Antibody variants against FlgN

The target is the flagellar export chaperone FlgN from Actinomycetota.

Target sequence: MRLREVSDILWRERRLLELLQFKLTEEQLLVAAGRVRWLPSATREVELIMIELQRAELTRAVAVDELAIDLGLVPNPSLAELAAAAPDPWNGVFERHRHALDVAVVEVNALADESHRLLACKVDDIRAALQKVEATT

Starting antibody Fv, numbered sequentially along each chain: VH: QVQLQQPGAELVKPGASVKLSCKASGYFFMLGSIHWVKQRPGRGLEWIGRIRVLLGDTKYNEKFKSKATLTVDKPSSTAYMQLSSLTSEDSAVYYCARVRLFGNGAMDYWGQGTTVTVSS VL: QAVVTQESALTTSPGETVTLTCRSSTGAVTTGNGANWVQEKPDHLFTGLIGGTSNRFPGVPARFSGSLIGNKAALTITGAQTEDEAIYFCALVYNGRWVFGGGTKLTVL

The two are predicted to dock like this:
């Protein structure tokens, strides 16, 4: 029961991380295509997904503490500790979640940093263009 | 370049409060948390607490729960720590450090530290 | 209340392998403690080396590695350099709360 609940929360986090990768990639493509009109909407969508991830993380913390009691673990175990203590087949399920989350987090962090860099450069380009217009009027 | 910029020094009187700043740049500030660490000679490093940027939720070391208050200002990408009711025991170097969302609790980038001196 | 213990000092020579350890008062260190290793060089220059027990940060030389050895977290420097002379702190995480060790002063002669 609690094993499935934690696994369902982890699946939700994995789906949200995948969606976040997609939305960050969309934002980068909009910058590359010069579609400045859509950038505020793309940024808002990224922020909404990050909010949902933070909420899912809080929900997981509660569910994991309850599961830890059932498994005889200290409070706030890692996914690795849960996997080691969980009965078959849940030991394999949690290890696969742990690995998938580790990979997704690396990808999200890289994409987020690239998007930040690209947006900063685009703001500078817009400023330079506006200065040229002002100088010729 | 990821940077966490802190003021170099603060001189304050006993009983007063001080608000220390940590300005982040070069990364997506909303994605992760800022941790605060105290350093005194002979006492090593003490974790004070952390604030997660997006929702502003905090967690504190019990020793500092009545001493420190953590906040963020998202528009300026700046984290703050207020220290209240200062005593000589609060004289130390205070660092901010970054931990990414799902970064496995990894403090990868550190500020240069603010030296707080509590003197009459 | 957890206490994290490190060797107070270690001495090595250039080219040697040295291992720093990090022990928890609560029991065996696990990956759930997310061991962090940070280097302090003169002038309060802190640099993160390792997080999550074994994950080396970008730009950290490959000679630094993190692991669990016995019941402890470990930082291994394979082929120590003179510039590795520093104080090394570990931190262990318990229920989202961080506890630093006392630091190990590494001397490279």
């Amino acid at each position: 029961m609690r094993l499935r609940e934690v696994s369902d929360i982890l699946w939700r986090e994995r789906r949200l991380l995948e969606l976040l990768q997609f939305k960050l990639t969309e934002e980068q493509l909009l910058v590359a295509a010069g579609r400045v009109r859509w950038l505020p909407s793309a940024t808002r969508e990224v922020e909404l997904i990050m909010i949902e991830l933070q909420r899912a993380e809080l929900t997981r913390a509660v569910a994991v503490d309850e599961l830890a009691i059932d498994l005889g673990l200290v409070p706030n175990p890692s996914l690795a500790e849960l996997a080691a203590a969980a009965p078959d087949p849940w030991n394999g399920v949690f290890e696969r979640h742990r690995h998938a989350l580790d990979v997704a987090v690396v990808e999200v962090n890289a994409l987020a940093d690239e998007s930040h860099r690209l947006l900063a450069c685009k703001v500078d380009d817009i400023r330079a263009a506006l200065q040229k217009v002002e100088a010729t009027t | 370049q990821v940077q966490l910029q802190q003021p170099g020094a603060e001189l304050v009187k006993p009983g007063a409060s001080v608000k220390l700043s940590c300005k982040a740049s070069g990364y997506f500030f909303m994605l992760g948390s800022i941790h605060w660490v105290k350093q005194r000679p002979g006492r090593g490093l003490e974790w004070i607490g952390r604030i997660r940027v997006l929702l502003g939720d905090t967690k504190y070391n019990e020793k500092f729960k009545s001493k420190a208050t953590l906040t963020v200002d998202k528009p300026s990408s700046t984290a703050y720590m207020q220290l209240s009711s200062l005593t000589s025991e609060d004289s130390a170097v205070y660092y901010c450090a970054r931990v990414r969302l799902f970064g496995n609790g990894a403090m990868d980038y550190w500020g240069q530290g603010t030296t707080v001196t509590v003197s009459s | 209340q957890a206490v994290v213990t490190q060797e107070s000092a270690l001495t090595t020579s250039p080219g040697e392998t040295v291992t720093l350890t990090c022990r928890s008062s609560t029991g065996a260190v696990t990956t759930g403690n997310g061991a962090n290793w940070v280097q302090e060089k003169p002038d309060h220059l802190f640099t993160g080396l390792i997080g999550g027990t074994s994950n080396r940060f970008p730009g950290v030389p490959a000679r630094f590695s993190g692991s669990l050895i016995g019941n402890k977290a470990a930082l291994t420097i394979t082929g120590a350099q003179t510039e590795d002379e520093a104080i090394y702190f570990c931190a262990l995480v318990y229920n989202g709360r961080w506890v630093f060790g006392g630091g190990t002063k590494l001397t490279v002669l």

All structures and binding changes here are computed predictions, not measurements.

1. Does L to F at heavy-chain position 31, which rests against target M50 and N109, weaken or strengthen the predicted grip? It strengthens it greatly, and the swap is kept. F31 contacts target L20, L24, V46, M50 and A112, so the larger ring probably fills this hydrophobic patch better.

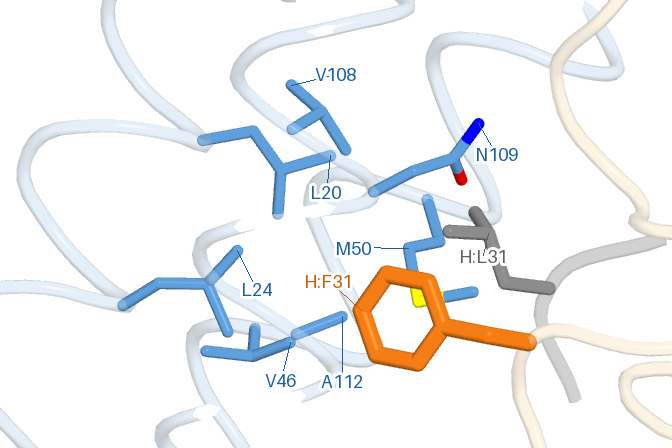
Heavy-chain L to F at position 31 (old side chain gray, new orange), with target L20, L24, V46, M50 and A112 in blue. Only one of the repeated predictions is pictured each time, with dashes for its possible hydrogen bonds; the text follows the consensus of the predictions, so the two can differ.

2. If heavy-chain R52, which grazes target Q54, became N, would predicted binding suffer? Yes, so R stays. N52 hydrogen-bonds to target Q54, but heavy-chain K74 loses its salt bridge to target E47, and heavy-chain F102 leaves target M50. Those losses may outweigh the new bond.

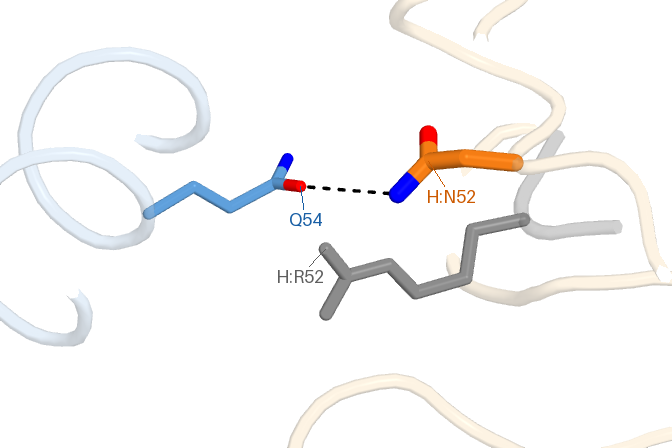
Heavy-chain R to N at position 52, beside target Q54.

3. Heavy-chain R100 touches target N109 and forms a salt bridge with D113, while light-chain T31 brushes target S78. What do R to H at 100 and T to I at 31 do to predicted affinity? They lower it sharply and are dropped. No reliable pose emerges. Mostly uncharged histidine would be a poor partner for aspartate, but either swap could be responsible.

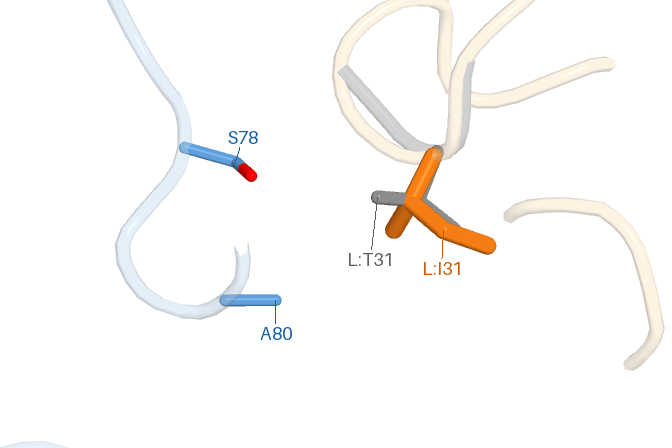
Light-chain T to I at position 31, overlaid on the earlier pose near target S78 and A80.

4. Would heavy-chain M to I at 30, F to H at 31, R to L at 100 and L to V at 101 tighten or loosen the modelled grip? M30 touches target E47 and M50, F31 fills the hydrophobic patch, R100 pairs with target D113, and L101 skims target M50 and Q54. They loosen it greatly and are discarded. The antibody cannot be placed confidently. A more polar ring at 31 and the lost charge at 100 are plausible causes, neither tested alone.

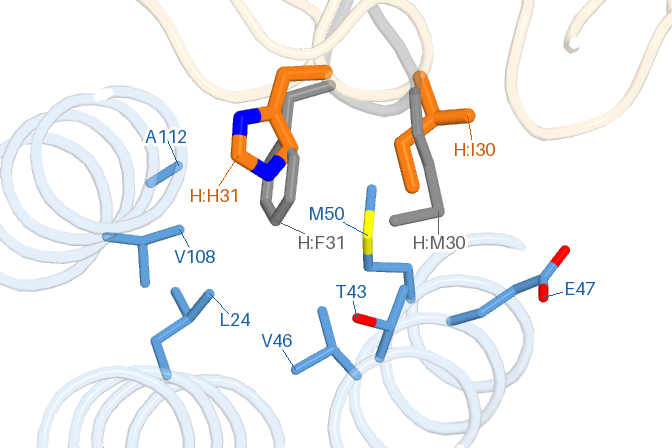
Heavy-chain F to H at 31 and M to I at 30, overlaid on the earlier pose near target L24, V46, E47 and M50.

5. Heavy-chain F102 lies against target L20, M50, L53, V105 and V108. How does F to L there compare with the best design so far? Its predicted affinity falls short, so F stays. Leucine holds target M50, V105 and V108 but loses L20 and L53, suggesting a poorer fit in this setting.

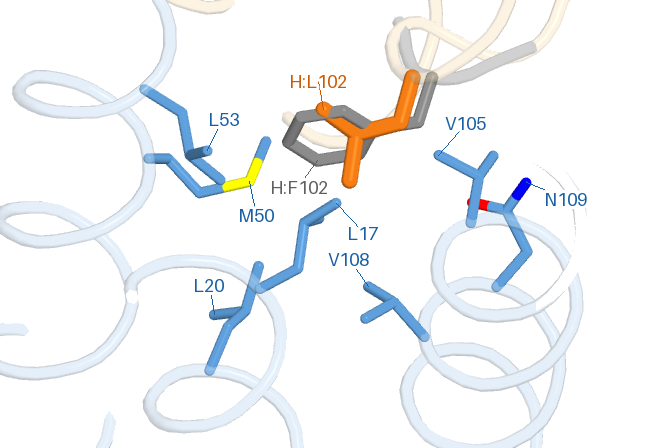
Heavy-chain F to L at position 102, among target L20, M50, L53, V105 and V108.

6. Do F to L at heavy-chain position 31, in the hydrophobic patch, and G to S at neighboring 32, which has no lasting contact, weaken or strengthen the predicted grip? They weaken it greatly and are dropped. L31 reaches only target M50, and S32 adds no contact. Undoing the first variant's swap could explain the loss by itself.

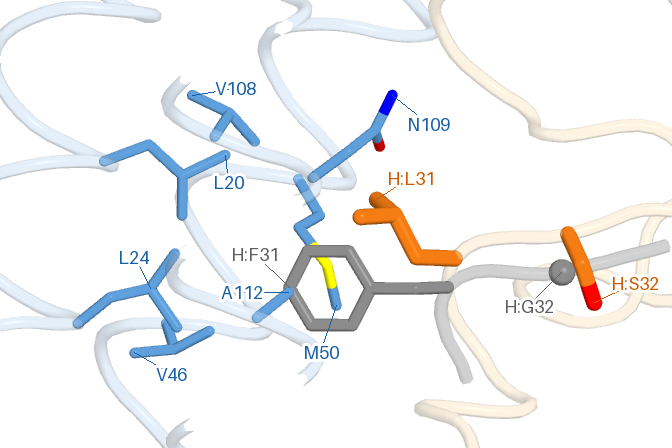
Heavy-chain F to L at 31 and G to S at 32, near target L20, L24, V46 and M50.

7. If heavy-chain G26, in faint contact with target H116, became P, would modelled binding suffer? Yes, badly, so G stays. New contacts form nearby, but backbone hydrogen bonds from heavy-chain Y27 to target H116 and from heavy-chain F102 to target N109 disappear. Proline's rigid backbone may reshape the loop and shift the antibody.

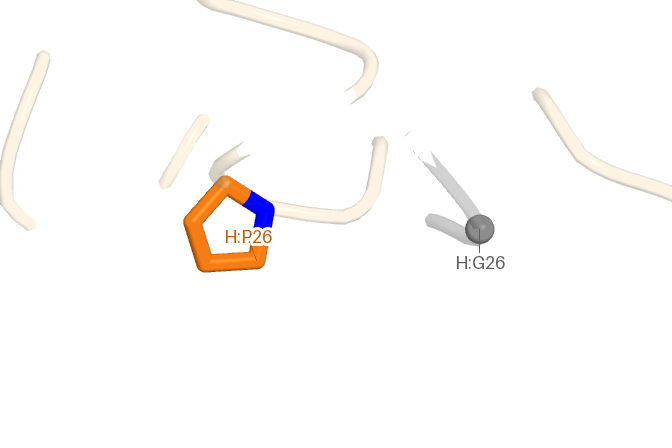
Heavy-chain G to P at position 26, with the earlier binder overlaid on the new pose.

8. Heavy-chain G105 has no stable contact, and light-chain N95 just reaches target N76. What do G to K at 105 and N to T at 95 do to predicted affinity? They raise it, and both are kept. T95 nestles against target N76 and hydrogen-bonds to it, while K105 makes no lasting contact. The polar pairing may help, though the swaps' effects cannot be separated.

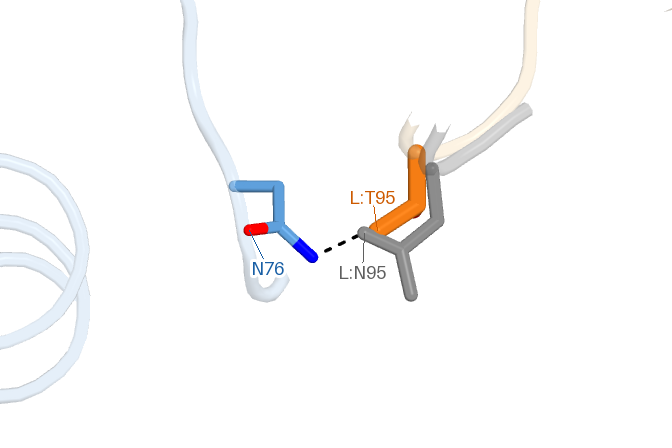
Light-chain N to T at position 95, beside target N76.

9. On this updated design, would F to L at heavy-chain position 102, still against target L20, M50, L53, V105 and V108, tighten or loosen the predicted grip? It loosens it, so F stays. Only the backbone hydrogen bond to target N109 survives, again suggesting that leucine fills this space less well here.

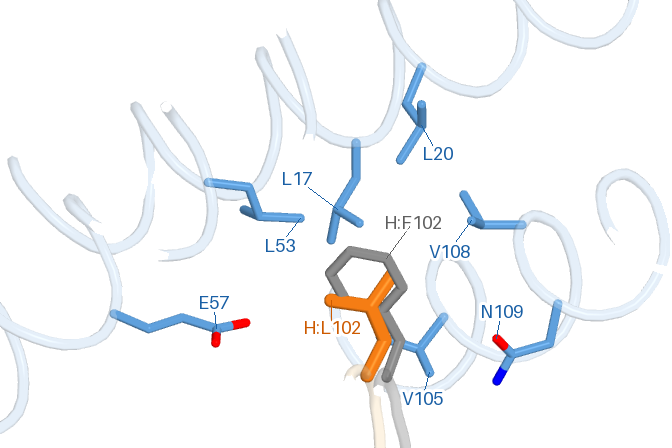
Heavy-chain F to L at position 102, near target L20, L53, V105 and N109.

10. How does a variant with heavy-chain F to R at 28, M to T at 30, F to L at 102 and N to P at 104 compare with the best design so far? F28 touches target H116 and L119, M30 touches target E47 and M50, F102 sits as before, and N104 has no steady partner. It is predicted to bind better, and all four swaps are kept. R28 forms a salt bridge with target E27, T30 grazes E47, and P104 stays out of contact. L102 now holds target M50, L53, V105 and V108. The new charge pair or a proline-stiffened loop may offset the smaller side chain, but no swap earns individual credit.

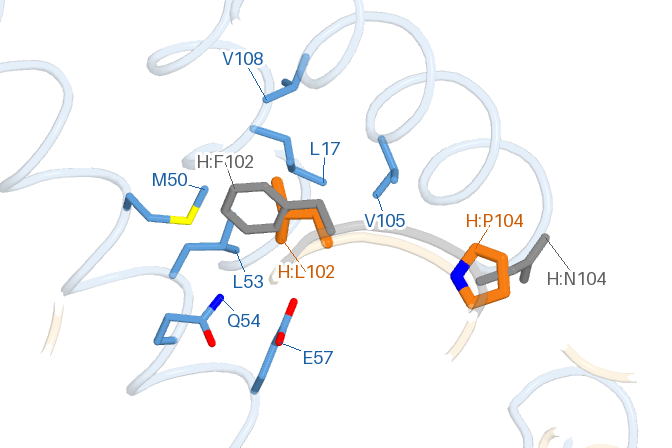
Heavy-chain F to L at 102 and N to P at 104, near target M50, L53, V105 and V108.

11. Do heavy-chain R to Y at 28, R to K at 52 and L to V at 102, plus light-chain G to Q at 32, weaken or strengthen the predicted grip? On the target, the old residues respectively pair with E27, hydrogen-bond to Q54, contact the patch around V105, and skim N76 and E81. The swaps weaken it and are dropped. Y28 and Q32 hydrogen-bond to target E27 and N76, but K52 loses its bond and V102 loses target L53 and V108. Shorter reach at 52 and 102 may be the cost.

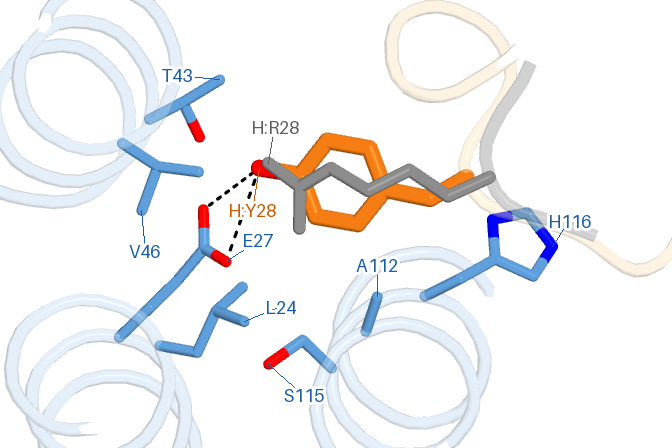
Heavy-chain R to Y at position 28, near target E27, A112, S115 and H116.

12. If light-chain A35 became P and G96 became N, both positions without steady target contact, would predicted binding suffer? No, it holds about level, and neither is adopted. The new residues also stay clear of the target, which probably explains the indifference.

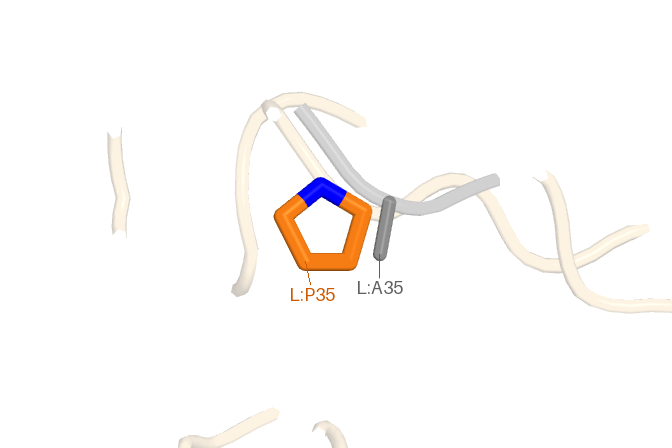
Light-chain A to P at position 35, with no target residue close enough to show.

13. What do heavy-chain R to Y at 28, paired with target E27, and F to L at 31, in the hydrophobic patch, do to predicted affinity? They leave it essentially unchanged and are not kept. L31 retains only target V46 and M50, but Y28 hydrogen-bonds to target E27 and lies along A112, S115 and H116. One ring's added contact may compensate for the other's removal.

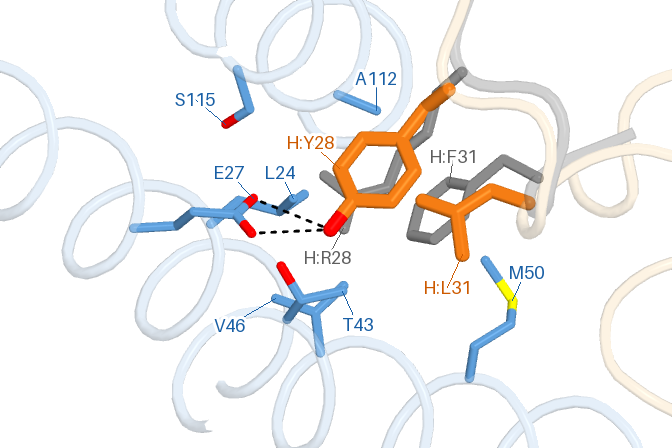
Heavy-chain R to Y at 28 and F to L at 31, near target E27, V46, M50 and A112.

14. Would G to R at heavy-chain 26, grazing target H116, and G to S at light-chain 32, grazing target N76 and E81, tighten or loosen the modelled grip? Neither, likely, so both glycines stay. R26 still only brushes target H116, and S32 touches target P77. This suggests that proline's earlier penalty came from backbone restriction rather than bulk.

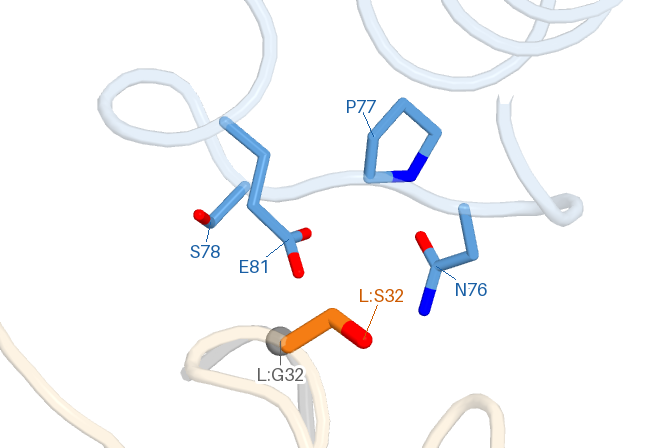
Light-chain G to S at position 32, near target N76, P77 and E81.

15. How do heavy-chain R to Y at 28 and F to L at 31, with light-chain T to N at 95 and G to S at 96, compare with the best design so far? R28 pairs with target E27, F31 fills its patch, and neither light-chain residue now makes steady contact. Predicted affinity matches closely, and nothing is adopted. Y28 and L31 repeat their apparent trade-off, N95 brushes target N76, and S96 finds no partner, suggesting these light-chain positions contribute little here.

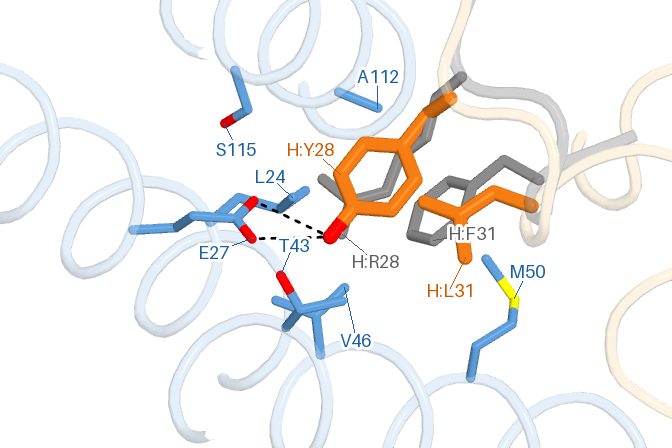
Heavy-chain R to Y at 28 and F to L at 31, near target L24, E27, M50 and S115.

The best design overall is variant 10, predicted to bind far better than the start. It carries heavy-chain R28, T30, F31, L102, P104 and K105, with light-chain T95.

Final sequence: VH: QVQLQQPGAELVKPGASVKLSCKASGYRFTFGSIHWVKQRPGRGLEWIGRIRVLLGDTKYNEKFKSKATLTVDKPSSTAYMQLSSLTSEDSAVYYCARVRLLGPKAMDYWGQGTTVTVSS VL: QAVVTQESALTTSPGETVTLTCRSSTGAVTTGNGANWVQEKPDHLFTGLIGGTSNRFPGVPARFSGSLIGNKAALTITGAQTEDEAIYFCALVYTGRWVFGGGTKLTVL

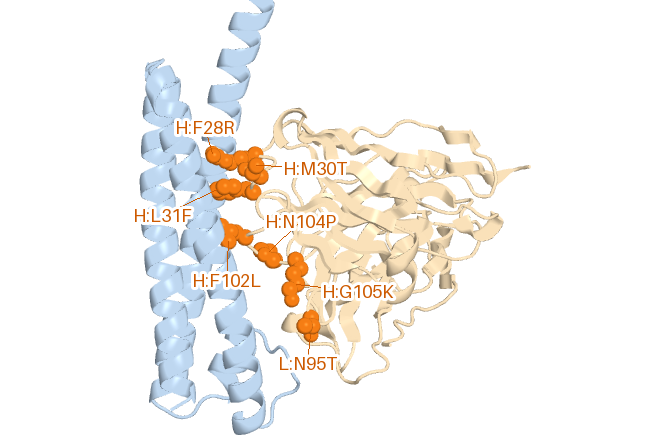
The final complex, with the target pale blue, the binder pale orange and the changed side chains as orange spheres.

The predictions favor a heavy-chain interface with hydrophobic side chains around target M50. Position 31 prefers phenylalanine against target L20, L24 and V46, with leucine breaking even only alongside Y28. Position 102 wants a sizable hydrophobic group against target L53, V105 and V108, with leucine succeeding only among other swaps. Heavy-chain L54 and L101 add further packing on target M50.

Around this core, the predictions favor heavy-chain R or Y at 28 facing target E27, R52 facing target Q54, and R100 facing target D113, though R100 was never changed alone. They argue against proline at heavy-chain 26, asparagine at 52, and shrinking 31 or 102 without compensation elsewhere.